Researcher: What surface does this 89-residue minibinder cover? Its target is a CO dehydrogenase flavoprotein C-terminal domain-containing protein from Alphaproteobacteria.

The target sequence, possibly a single domain, is: MHITERDGTFTAQHVTGPTHNMLRLTVGRGSPQEFAVTVLPAVGECRHHEGLTAEEVIPAIRSGLADANAALKADYVIKAAEIVENDSRQRGIYEYLTRKIIEKAAETPLA

The starting binder is: QSARERAEELFEFTLDDIADTLVLEFGLSEREARAIVARYRPRLAAIFARGPPPGDPRRAWWKDPPEGRQVFREIMAAGRREAERLAAQ

This is the structural model for those sequences.
């Protein structure tokens, strides 16, 4: 996957022929907190099927964060998340993307 | 950044995406997935050397030609066999 970073916000993209998934996380340190998930519309494409919801991805994002923090012995928190409405429903993808983003954040100093 | 350097970067991203797919689909470790993809790197490089069809901006263009479809099927089959082998231990 391809991960980019700007100002503590990480964007991960995983693209296979039938699947596309983007996750953007604003990462910080501190005490656990609630975070908003924004569902972005697809640009230039409209699919007539049920889109992804914030509610369906939050548990996966929380699980990926917990796993990464445990492995790194760290206290990263998520301040905000963004997903794309018409991205694929692939089992475990948001958990995996979250882990990879937090691993990337551990390589990058945060304020 | 030169056109060659950009093309090499996109190729490496593709290898990473294939390895990620093996992890997600078959529960392989990242090391195991990368080892499988490495076996197919020469064939993937040959496909990438021809480049995308004119006017195709997609990152996954390489899977549409017959050779790309075949190599992807072989990688997925190798990933499935490795997962089955590990589960039998």
């Amino acid at each position: 996957m391809h991960i980019t970073e700007r100002d503590g916000t990480f964007t991960a993209q995983h693209v296979t022929g039938p699947t596309h998934n983007m996750l953007r996380l604003t990462v910080g340190r501190g005490s656990p907190q609630e975070f908003a998930v924004t569902v972005l519309p697809a640009v230039g494409e409209c699919r007539h099927h049920e889109g992804l919801t914030a509610e369906e991805v939050i548990p996966a994002i929380r699980s990926g964060l917990a796993d990464a923090n445990a492995a790194l012995k760290a206290d990263y928190v998520i301040k905000a998340a963004e997903i794309v409405e018409n991205d694929s429903r692939q089992r475990g993808i948001y958990e995996y993307l979250t882990r990879k983003i937090i691993e990337k954040a551990a390589e990058t100093p945060l304020a | 950044q030169s056109a060659r350097e950009r093309a090499e970067e996109l190729f490496e991203f593709t290898l990473d995406d294939i390895a990620d797919t093996l992890v997600l689909e078959f529960g392989l470790s990242e090391r195991e997935a990368r080892a499988i993809v490495a076996r197919y790197r020469p064939r993937l490089a040959a496909i990438f050397a021809r480049g995308p069809p004119p006017g195709d901006p997609r990152r996954a263009w390489w899977k549409d030609p017959p050779e790309g479809r075949q190599v992807f099927r072989e990688i997925m089959a190798a990933g499935r066999r490795e997962a089955e082998r590990l589960a039998a231990q």

Modeller: It covers the target's N-terminus, a strand running into a loop, and one side of a helix. From binder helix 1, Phe13 rests on target His2, Asp17 and Asp20 hydrogen-bond to the backbone of target Met1, and Leu24 lies against target His14, Ile93 and Tyr96. All structures and binding outcomes here are computed predictions, not measurements.

Researcher: The first step makes Asp20Phe, Thr21Gln and Leu24Asn in helix 1. What happens?

Modeller: Computed binding goes down sharply, and the binder has no reliable placement. Phenylalanine cannot make Asp20's hydrogen bonds to target Met1 and Tyr96, and asparagine puts a polar amide where Leu24 met a largely hydrophobic patch. Either could matter more than Thr21, which only grazed the target.

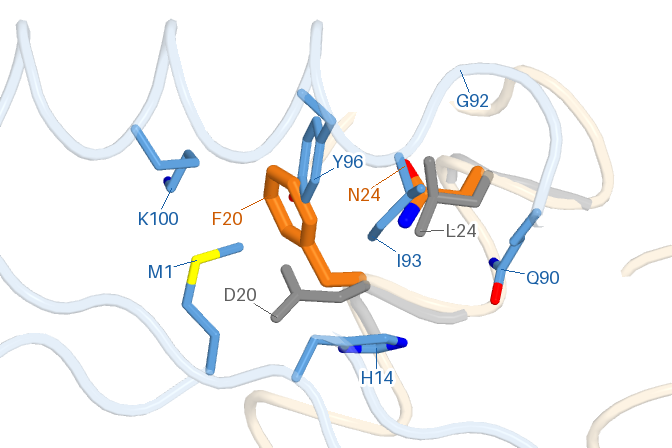
Leu24Asn and Asp20Phe overlaid on the earlier pose near target Ile93 and Tyr96, with old side chains gray, new ones orange and target residues blue. Throughout, dashed lines are the polar contacts of just the one model drawn; the text counts only contacts that most of the models share.

Researcher: What about Phe13Tyr in helix 1, with Trp62Tyr in the binder's loop?

Modeller: Predicted binding is improved, and both enter the working design. Tyr13 keeps the ring contact with target His2, and its hydroxyl allows a new hydrogen bond to it. That is a plausible cause, since neither residue at binder position 62 holds a steady contact here, but the mutations are not separated.

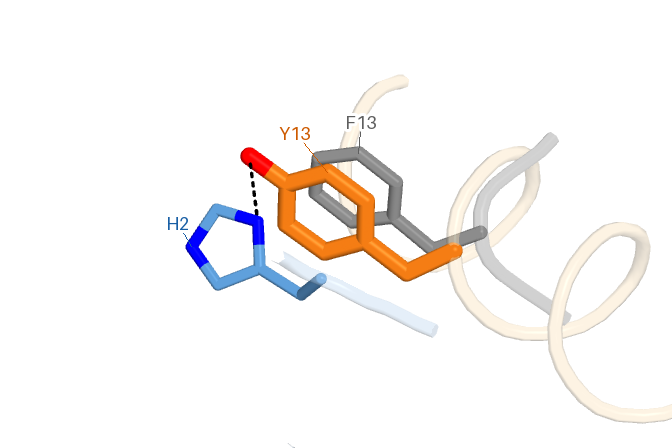
Phe13Tyr beside target His2.

Researcher: And Ala60Pro with Lys63Leu, both in the loop?

Modeller: The pair is computed to be unfavorable and is dropped. The old residues only skimmed the target, whereas Pro60 settles against target Thr16 and Gly17, and Leu63 against that same glycine. These closer contacts do not explain the loss.

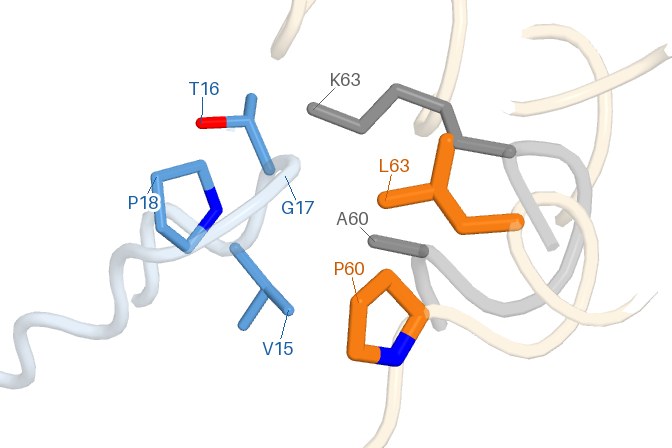
Ala60Pro and Lys63Leu beside target Val15 through Pro18.

Researcher: How do Asp16Tyr in helix 1 and Arg58Tyr in the loop fare?

Modeller: Predicted binding is greatly reduced, with no dependable pose. Asp16 only brushed target Met1, and Arg58 target Gly17, so lost contacts say little. Two bulky rings in place of charged side chains may be hard to accommodate.

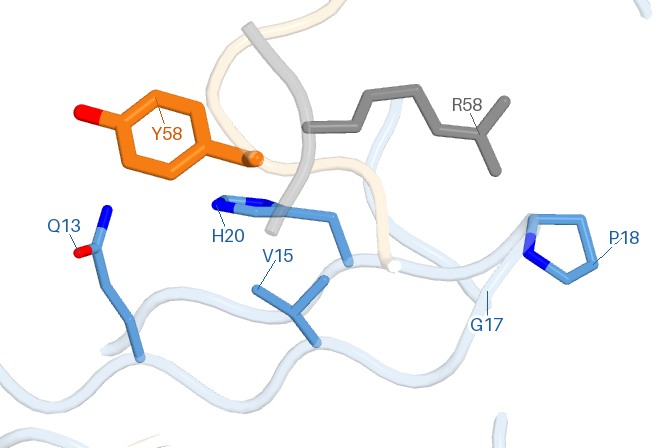
Arg58Tyr overlaid on the earlier pose near target Val15, Gly17 and His20.

Researcher: Next come Val23Leu in helix 1 and Ala60Met and Lys63Ser in the loop.

Modeller: Computed binding goes up markedly, and all three join the working design. Leu23 gives up valine's contact with target Tyr96, Met60 has no steady partner, and Ser63 only grazes target Gly17. However, the binder shifts: its Tyr13 and Asp17 now lean on target Met1, and its Thr14 on target Thr16. Binder Asp20 loses its bond to target Met1, and binder Glu30 leaves both a salt bridge with target Lys100 and a like-charge neighbor, target Glu103. The gain may come from this reseating as a whole.

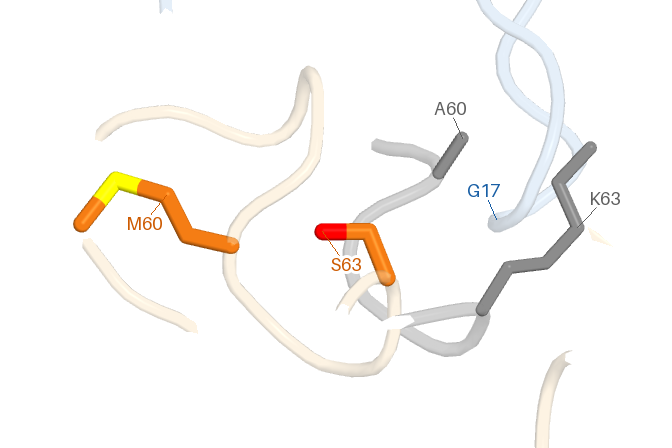
Lys63Ser and Ala60Met near target Gly17, with the old binder overlaid on the new pose.

Researcher: What do Tyr13Asp and Glu25Gln do in helix 1?

Modeller: Predicted binding is essentially unchanged, so the working design stays. Asp13 hardly reaches target Met1 and His2, where the ring lay, while Gln25 trades a salt bridge with target Arg91 for a hydrogen bond to its backbone. Either both changes are tolerated or their effects cancel.

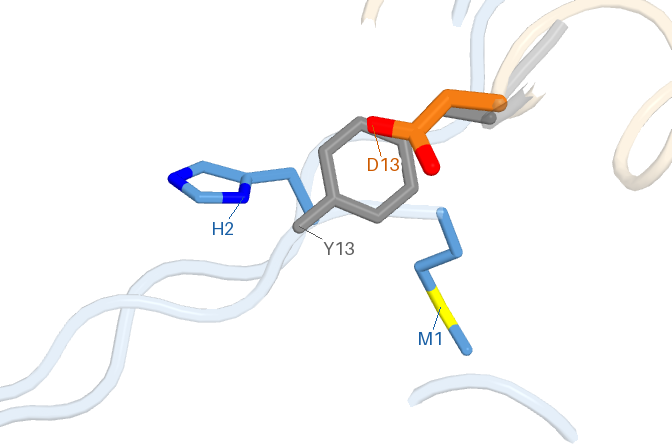
Tyr13Asp beside target Met1 and His2.

Researcher: And Thr14Val and Leu24Trp in helix 1, with Arg58Leu in the loop?

Modeller: They are computed to be strongly unfavorable, leaving no trustworthy pose. In the shifted working design, Arg58 forms a salt bridge with target Asp87 and lies along target His20, Val43 and Val84. Leucine cannot supply that charge. Tryptophan may also crowd target Ile93 and Tyr96, while valine removes a hydroxyl beside target Thr16.

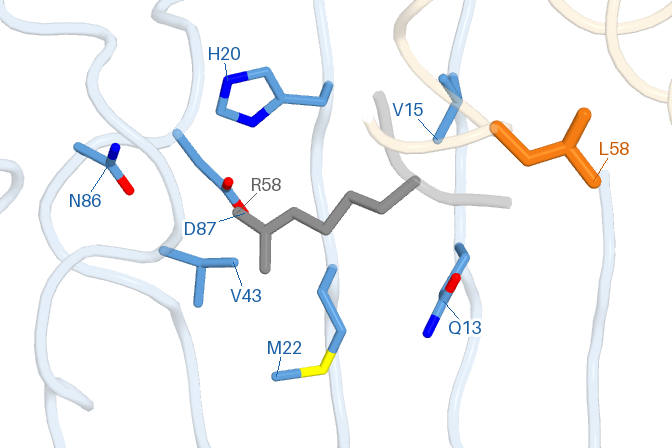
Arg58Leu overlaid on the earlier pose near target His20, Val43 and Asp87.

Researcher: What follows from Thr14Ser, Asp17Ile and Asp20Phe, all in helix 1?

Modeller: Computed binding goes down steeply, and the placement becomes uncertain. Asp17 was hydrogen-bonded to the backbone of target Met1 and Val15, and Asp20 to target His14 and Tyr96. Hydrophobic side chains cannot replace those bonds, which probably matters more than trimming Thr14.

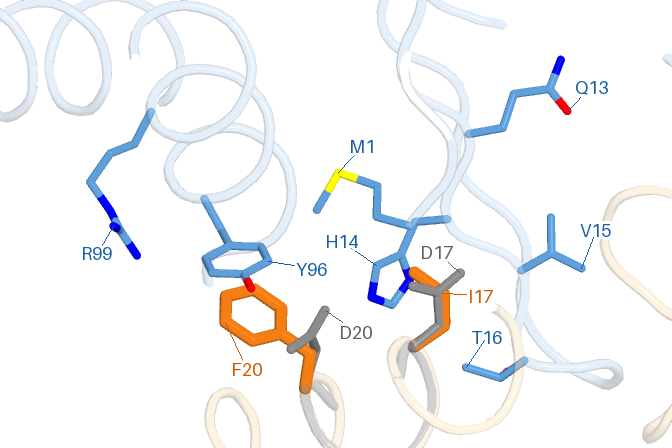
Asp17Ile and Asp20Phe overlaid on the earlier pose near target Met1, His14, Val15 and Tyr96.

Researcher: What about Asp17Ser and Leu24His on the same helix?

Modeller: Predicted binding is much reduced, without a clear pose. Serine is polar, but perhaps too short to bridge target Met1 and Val15 as the carboxylate did. Histidine also brings polarity to leucine's place against target Ile93 and Tyr96.

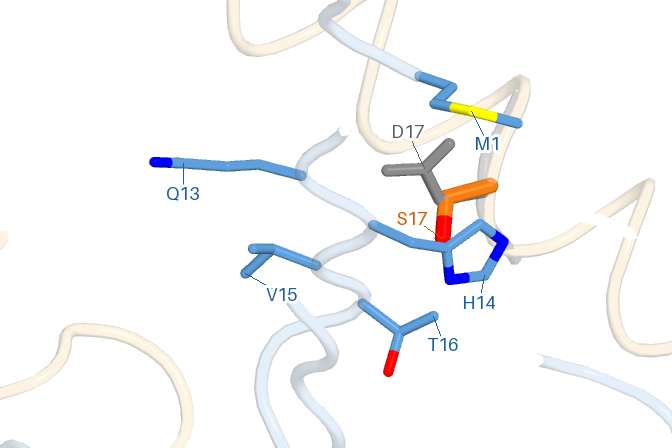
Asp17Ser overlaid on the earlier pose near target Met1, His14 and Val15.

Researcher: And Asp20Phe paired with Leu24Trp?

Modeller: The pair is computed to be highly unfavorable, and no convincing pose emerges. Rings might seem suited to target Tyr96, but this swap removes Asp20's hydrogen bonds and probably overfills the space Leu24 occupied.

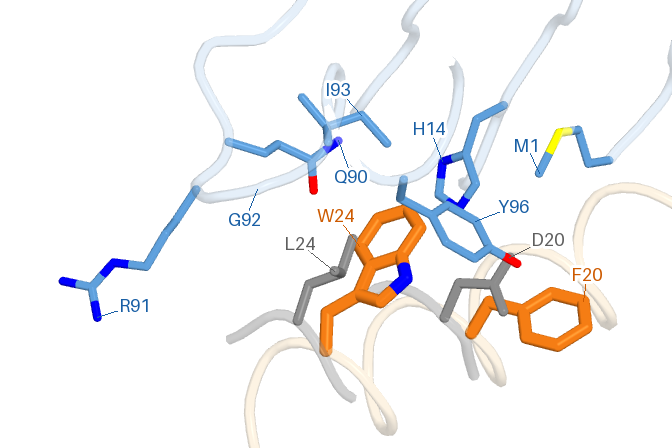
Leu24Trp and Asp20Phe near target His14, Ile93 and Tyr96.

Researcher: The next step combines Asp17Gln in helix 1 with Phe72Val in helix 3.

Modeller: Computed binding goes far down, with the binder's position unresolved. Glutamine can hydrogen-bond, but it is longer than aspartate and neutral, so it may fit the target backbone poorly. Valine also lacks the ring that covered target Thr16, Pro18 and Thr19.

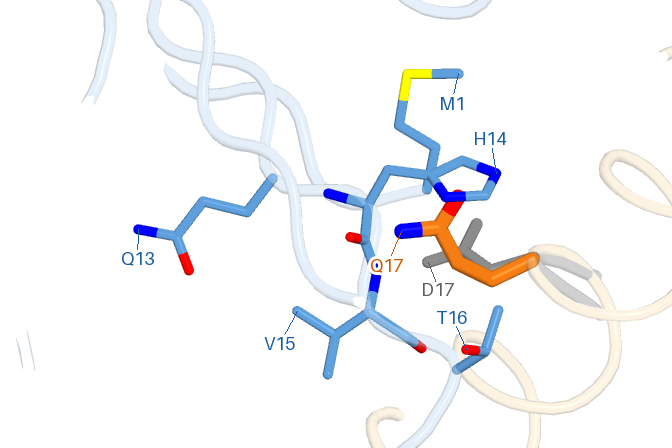
Asp17Gln overlaid on the earlier pose near target Met1, His14 and Val15.

Researcher: How about Arg58Tyr with Phe72Gln?

Modeller: Predicted binding is sharply reduced. Tyr58 touches target Gln13 in place of arginine's partners, including target Asp87. Gln72 keeps target Pro18 but loses Thr16 and Thr19. The missing salt bridge and the thinner cover on the target loop could both contribute.

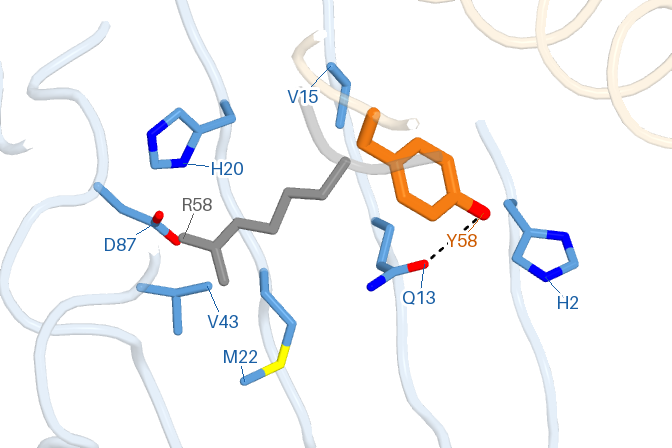
Arg58Tyr among target Gln13, His20, Val43 and Asp87.

Researcher: And Asp56Gly in the loop with Phe72Tyr?

Modeller: This step is computed to be favorable, and both mutations are carried forward. Tyr72 keeps a ring on target Thr16 and Pro18, though not Thr19, and binder position 56 has no stable contact before or after. The pose shifts, bringing binder Ser63 onto target Pro18 and taking binder Arg58 off target Val43. Glycine may let the loop adjust, but neither mutation can be credited alone.

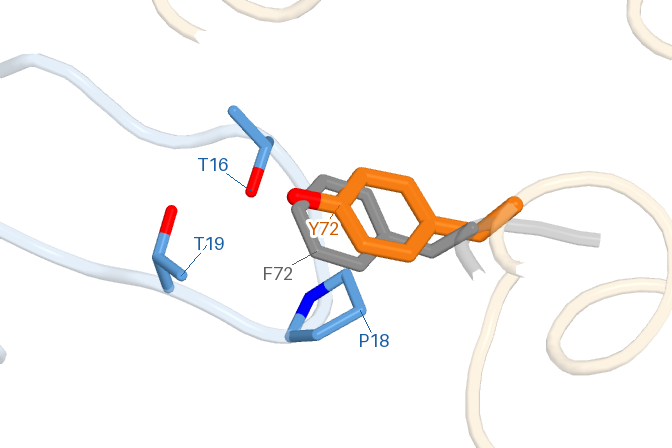
Phe72Tyr beside target Thr16, Pro18 and Thr19.

Researcher: What happens with Ser63Leu and Tyr72Thr?

Modeller: Computed binding goes down heavily, and no pose is reliable. Ser63 sat against target Gly17 and Pro18, and Tyr72 against target Thr16 and Pro18. Aromatic rings stack well on proline, which threonine cannot mimic, and leucine may suit this loop less well than serine.

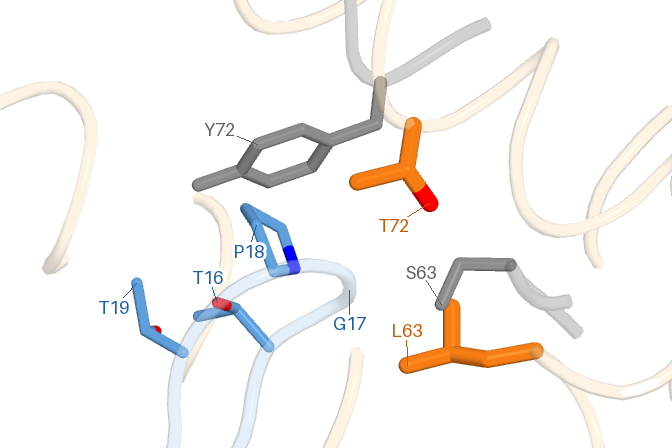
Tyr72Thr and Ser63Leu near target Thr16 through Thr19.

Researcher: What of Thr14Asn and Asp20Glu in helix 1, with Arg59Tyr in the loop?

Modeller: Predicted binding is greatly reduced, though the contacts do not clearly show why. Asn14 exchanges contact with target Thr16 for a hydrogen bond to the backbone of target Val15. Tyr59 meets target Val15 and His20, where arginine made only glancing contacts. Glu20 keeps the bonds to target His14 and Tyr96 but no longer nestles against the histidine, so its extra length may be a cost.

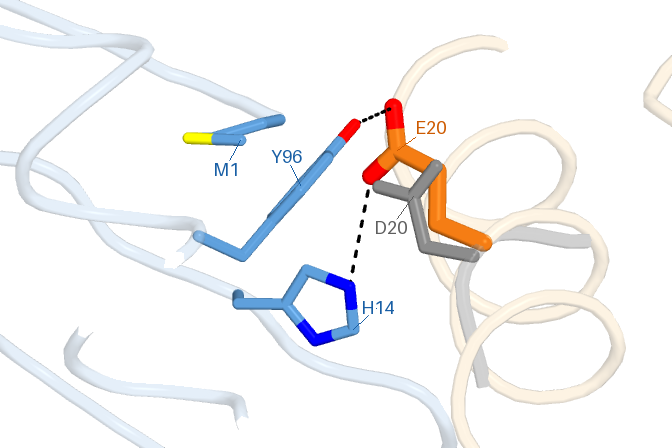
Asp20Glu beside target Met1, His14 and Tyr96.

Researcher: And Asp20Tyr with Leu24Ala?

Modeller: They are computed to be very unfavorable, with no settled placement. Tyrosine is unlikely to reproduce aspartate's compact link between target His14 and Tyr96, and alanine is probably too small to cover target Ile93 as leucine did.

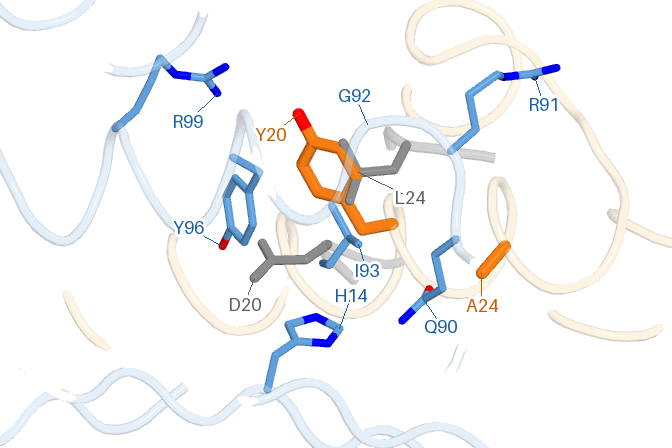
Asp20Tyr and Leu24Ala near target His14, Ile93 and Tyr96.

Researcher: How do Thr21Tyr, Arg59Ile and Tyr72Ser fare together?

Modeller: Computed binding goes down a long way, leaving the pose in doubt. Thr21 was hydrogen-bonded to target Gln90, where tyrosine may be too long, and Ser72 offers no ring to target Pro18. Arg59 only brushed target His2 and Gln13, so its share is unclear.

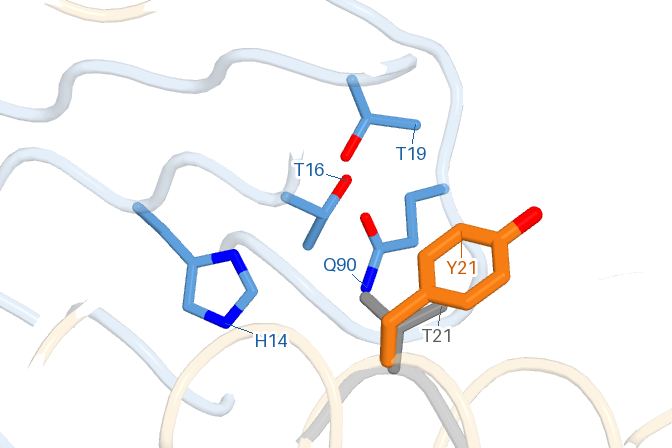
Thr21Tyr near target His14, Thr16, Thr19 and Gln90.

Researcher: And Arg59Asn with Ser63Leu in the loop?

Modeller: Predicted binding is reduced, so neither is kept. Asn59 just grazes target Val15, and Leu63 retains serine's contacts with target Gly17 and Pro18. Elsewhere, binder Asp17 loses its backbone hydrogen bond to target His14, and binder Tyr62 comes off target Gly17, suggesting that the loop changes disturb the wider fit.

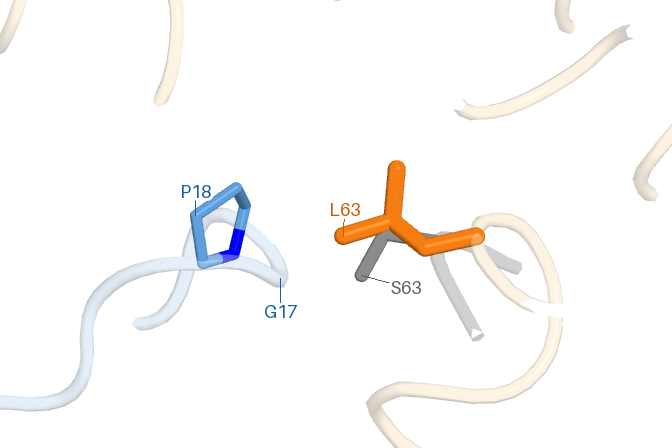
Ser63Leu beside target Gly17 and Pro18.

Researcher: Which design comes out best overall?

Modeller: The one carrying Phe13Tyr, Val23Leu, Asp56Gly, Ala60Met, Trp62Tyr, Lys63Ser and Phe72Tyr. Its predicted binding is greatly improved over the start, and its interface is modelled with confidence.

Its sequence is: QSARERAEELFEYTLDDIADTLLLEFGLSEREARAIVARYRPRLAAIFARGPPPGGPRRMWYSDPPEGRQVYREIMAAGRREAERLAAQ

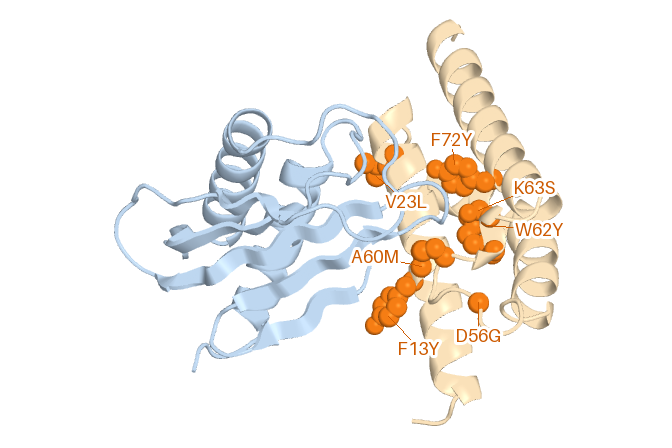
The whole final complex, with the target pale blue, the binder pale orange and side chains that differ from the start as orange spheres.

Researcher: So what does this target want from a binder?

Modeller: The predictions favor a helix with short carboxylates beside a medium-sized hydrophobic residue: Asp17 for the backbone of target Met1 and Val15, Asp20 for target His14 and Tyr96, and Leu24 for target Ile93 and Tyr96. Around them, binder Thr14 and Ile18 meet target Thr16, and binder Thr21 bonds to target Gln90. Binder Tyr13 suits target His2 but appears more negotiable.

Over the target loop from Thr16 to Pro18, they favor an aromatic ring at binder position 72 and a small Ser63, with Tyr62 alongside. They also favor keeping binder Arg58.

They disfavor variants that replace either aspartate, even with similar polar residues, make position 24 polar, tiny or bulky, remove the ring at 72, or put leucine at 63. Because the mutations come in groups, each of these preferences is an inference.